Q: The target is small ribosomal subunit protein bS20, from Acidobacteriota.

Target sequence: MANHKSAEKRARQNEKQRIRSRSHRTRLRNQIKKLRKSVESGELDTARELLRPTLAMVDRSVQKGLLHDNAAARTKSRLTRLLNQTAAQG

Starting minibinder: SEEEANEEEEEANDEEVSEIKERFEREHGDDPDIMRRGAVANSKLESAASSAFFAETPEERARLQRVFRRRMRAYEALADQ

A: All structures and outcomes here are computed predictions, with no measurements behind them.

Q: Hypothetically, would E7Y make this binder worse at binding the target or better?

A: Far worse, by prediction. The binder's E7, in helix 1, only grazes target R29, and with tyrosine there the binder has no reliable placement. A bulky ring may be hard to accommodate, but so slight a contact doesn't explain the size of the loss.

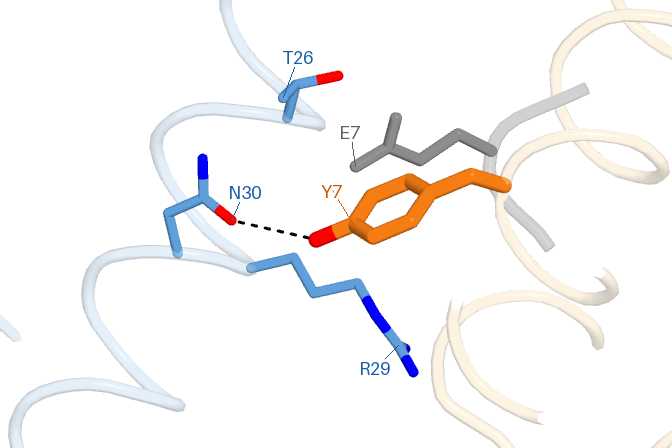
E7Y near target T26, R29 and N30, with the old side chain gray, the new one orange and target residues blue. Dashes in these pictures mark polar contacts in a single prediction; some don't hold up in repeat predictions, and the text doesn't count them.

Q: Does F53R improve binding, or is it a liability?

A: It's a severe predicted liability. F53, in binder helix 2, rests against target R25, L28, R29 and L67, whereas the arginine variant finds no convincing fit. The substitution probably sacrifices hydrophobic packing while bringing a positive charge close to the target's arginines.

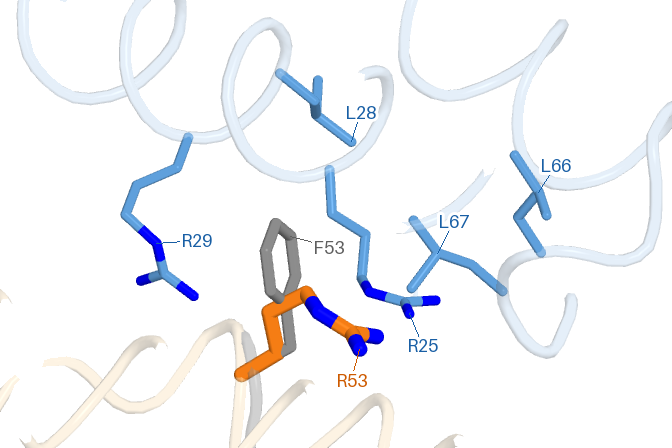
F53R laid onto the earlier design's pose, with target R25, L28, R29 and L67.

Q: F54Y: keep or toss, binding-wise?

A: Toss; modelled binding worsens sharply. F54, also in helix 2, nestles among target L28, I32, L67, A71, A72 and T75. Tyrosine adds only a hydroxyl, yet the docking becomes uncertain, perhaps because this largely nonpolar patch is a costly place to bury a polar group.

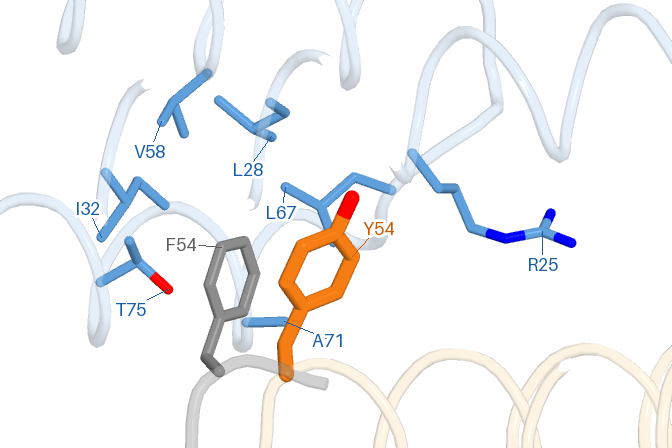
F54Y among target L28, I32, L67, A71 and T75.

Q: Would E7A together with E10K make binding worse or better?

A: Much worse, the prediction says. In helix 1, E7 brushes target R29 and E10 forms a salt bridge with it; the variant has no dependable bound position. Lysine could repel that arginine, though this trial alone can't divide the blame between the substitutions.

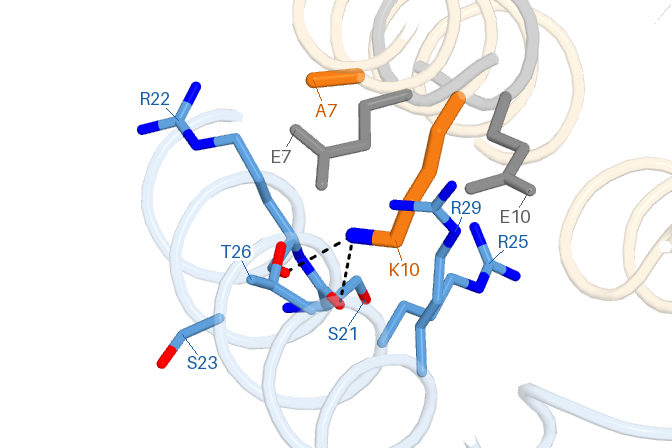
E7A and E10K beside target R22, R25, T26 and R29.

Q: Is E10W an improvement to binding or a liability?

A: A major liability, as computed. Tryptophan cannot reproduce the salt bridge from binder E10 to target R29, and no clear binding arrangement emerges. Lost charge, added bulk or both could be responsible.

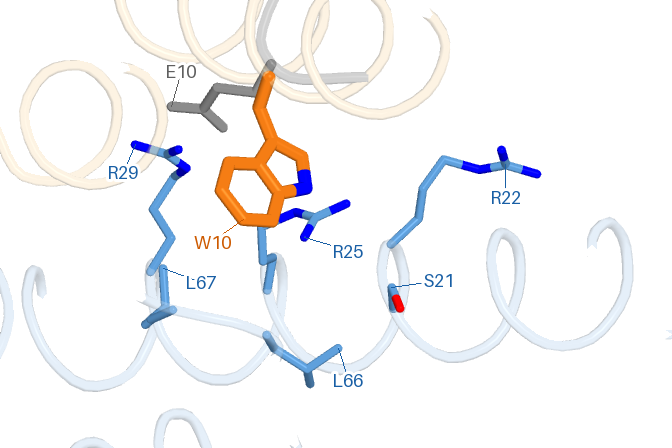
E10W superimposed on the earlier design's pose, near target R22, R25 and R29.

Q: Keep or toss E10L?

A: Toss; expected binding falls steeply. Leucine is much smaller than tryptophan, but it too gives up the bridge to target R29 and leaves the binder's placement in doubt. That points to the missing negative charge as the common problem.

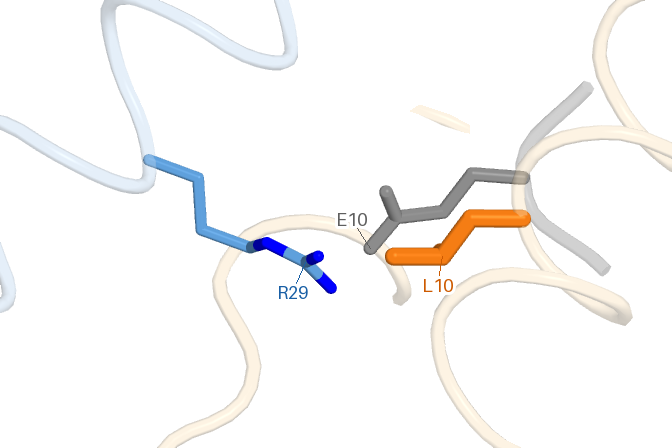
E10L next to target R29.

Q: Hypothetically, would the binder do worse or better with E7D and E56Q?

A: Far worse, in the prediction. E56, in the loop after binder helix 2, forms a salt bridge with target R36 and leans on R78. Glutamine removes its charge, while aspartate shortens the side chain that skims target R29. The resulting complex is uncertain. Losing the bridge is a plausible cause, but neither substitution is tested alone.

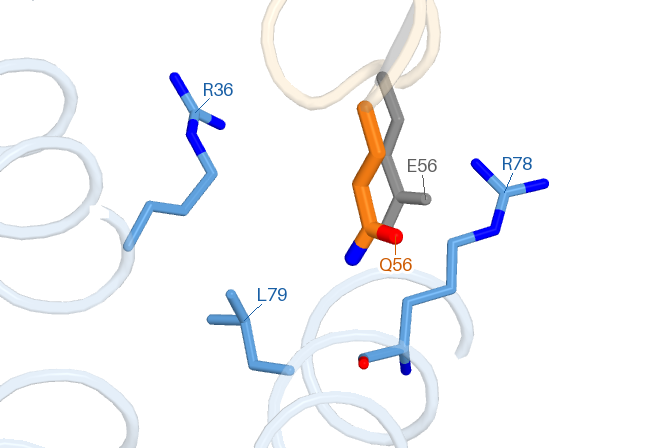
E56Q with target R36, R78 and L79.

Q: Does F53G help binding, or is it a liability?

A: It's predicted to be a large liability. Glycine removes the whole side chain that meets target R25, L28, R29 and L67, and no trustworthy fit remains. Besides emptying that space, it may loosen binder helix 2.

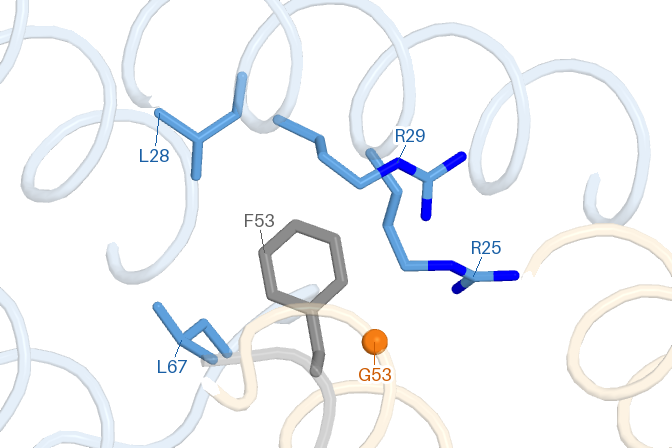
F53G facing target R25, L28, R29 and L67.

Q: F53M: keep or toss?

A: Toss; predicted binding worsens, though less than with arginine or glycine. Methionine might preserve some of the ring's hydrophobic contact with target L28 and L67, but its placement is too uncertain to tell. The starting design remains the current lead.

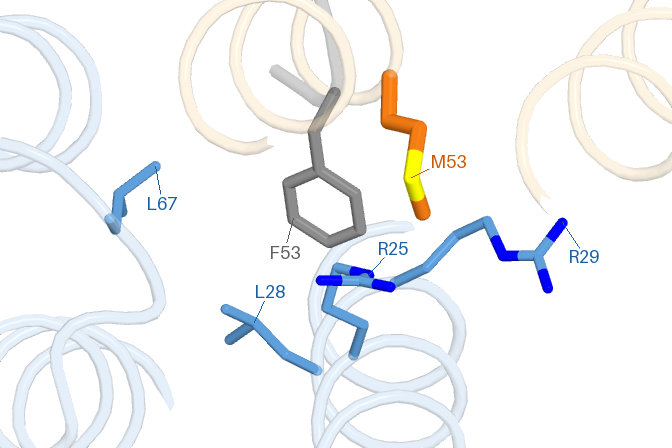
F53M alongside target R25, L28, R29 and L67.

Q: Would E7A with E10D make this binder worse or better at binding?

A: Better, by prediction, and both substitutions enter the current lead. A7 still only grazes target R29, D10 keeps the salt bridge to it, and binder E3 gains packing against target K33. The pair differs from E7A with E10K only at position 10, so aspartate is clearly favored over lysine there. Which substitution supplies the gain over the start is unresolved.

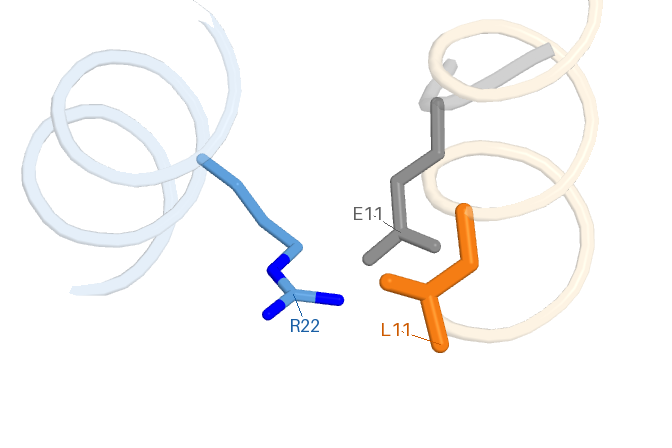
E10D and E7A near target R25 and R29.

Q: One trial comes between F53M and that pair: E11L, made on the starting design. Does it improve binding, or is it a liability?

A: It's a heavy predicted liability against the starting design, and is not carried forward. E11, in binder helix 1, lies against target R22; with leucine, the binder has no well-defined position. Glutamate presumably suits this arginine-rich stretch better than an uncharged, oily side chain does.

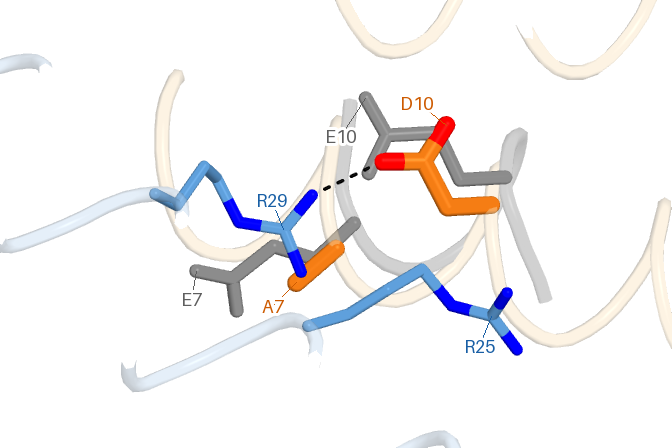
E10D and E7A, the current lead's substitutions, with target R25 and R29.

Q: S47E on the current lead: keep or toss, binding-wise?

A: Keep; modelled binding improves greatly. S47, in helix 2, touches target H68. Glutamate retains that contact, reaches target N70 and forms a salt bridge with R74, while binder S43 gains a backbone hydrogen bond to H68. Its length and charge seem well matched to that arginine. E47 joins the current lead.

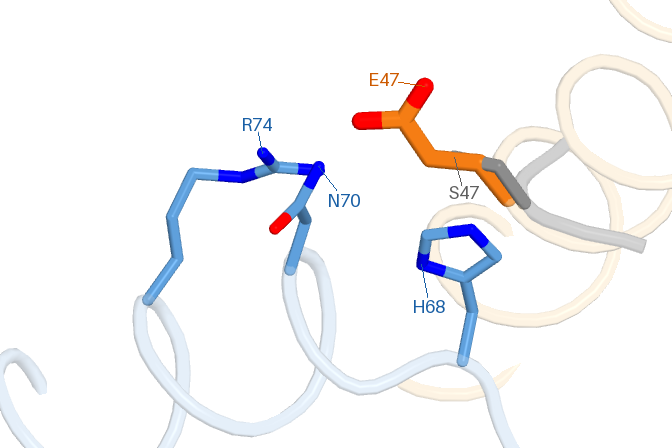
S47E with target H68, N70 and R74.

Q: Hypothetically, would D14F leave binding worse or better?

A: Better, as computed, so F14 is carried forward. D14, in helix 1, both lies against target R25 and forms a salt bridge with it. Phenylalanine gives up the bridge but stays against R25 and reaches target L67. Binder A7 also settles against target R29, and E11 gains a salt bridge to that residue. The added contacts apparently outweigh the lost charge pair.

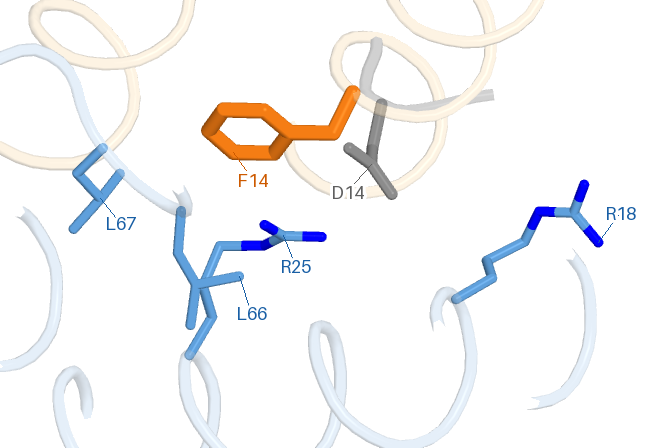
D14F near target R18, R25, L66 and L67.

Q: Does E22Y improve binding, or is it a liability?

A: Neither; it's predicted to be about neutral. E22, in helix 1, hydrogen-bonds to target N14 in the starting design, but has no persistent target contact in the current lead. Nor does tyrosine, which likely explains the indifference. E22 stays.

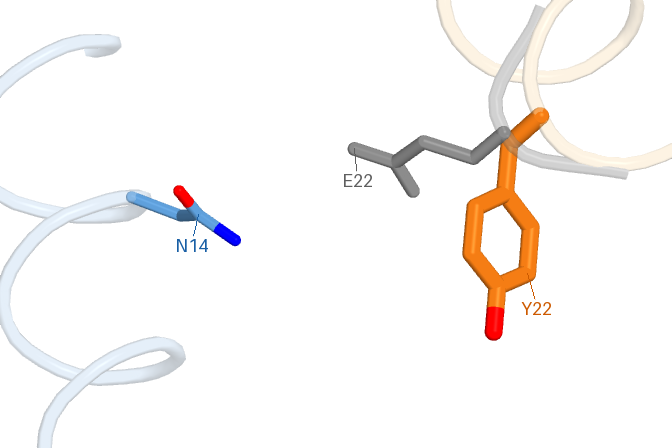
E22Y shown with target N14.

Q: S50A: keep or toss, for binding?

A: Either; expected binding hardly changes. S50, in helix 2, sits against target L67 and H68 and hydrogen-bonds to the H68 backbone. Alanine keeps the packing without the bond, suggesting that the hydroxyl is dispensable here. The current lead retains S50.

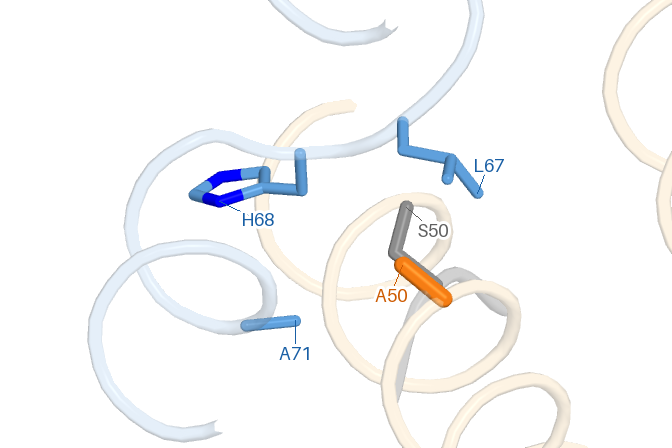
S50A beside target L67, H68 and A71.

Q: Would F54L make the binder worse or better at binding?

A: Neither, by prediction, so F54 stays. In the current lead it contacts target L28, I32, V58, L67, A71, A72 and T75, with a backbone hydrogen bond to R36. Leucine keeps that bond and the contacts with L67, A71 and T75, while binder F14 loses touch with L67. The thinner packing costs little, so, given the tyrosine result, nonpolar character may matter more here than a ring.

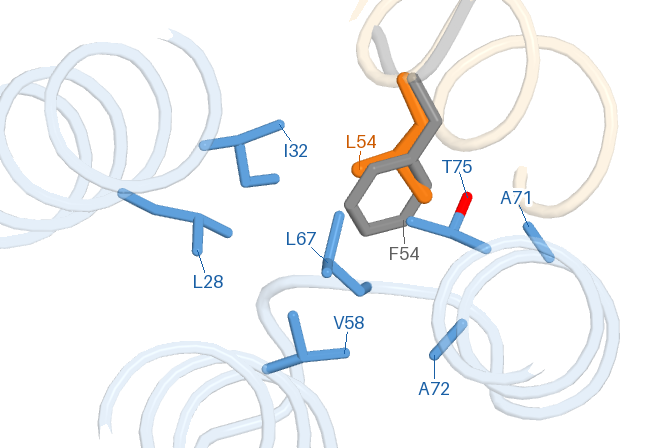
F54L among target L28, I32, V58, L67, A71, A72 and T75.

Q: Which design comes out best overall?

A: The one carrying E7A, E10D, D14F and S47E. Its predicted binding is far better than the start's, and its interface is modelled with confidence.

Final sequence: SEEEANAEEDEANFEEVSEIKERFEREHGDDPDIMRRGAVANSKLEEAASSAFFAETPEERARLQRVFRRRMRAYEALADQ

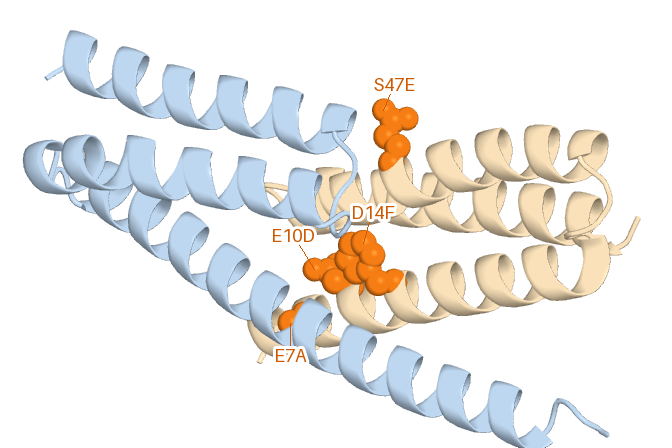
The whole final complex, target pale blue and binder pale orange, with side chains that differ from the start as orange spheres.

Q: What does this target want from a binder?

A: The predictions favor a hydrophobic center surrounded by acidic side chains. At the center, binder F53 covers target R25, L28, R29 and L67, and does better than methionine and far better than arginine or glycine. Position 54 accepts phenylalanine or leucine, and F14 extends the packing across target R25 and L67.

Around that center, binder D10 pairs with target R29, E11 with R22, R25 and R29, and E47 with R74. Further modelled salt bridges, not tested individually, link binder E3 to target K33, E15 to R22, E56 to R36 and R78, and E60 to R78. Serine and alanine serve about equally at binder position 50, as do glutamate and tyrosine at 22.

The predictions argue against giving up the acid at binder position 10 or 11, removing the ring at 53, placing tyrosine at 7 or 54, and combining E7D with E56Q. They generally favor answering the target's arginines with negative charge, except where a ring can lie against both an arginine and a neighboring leucine.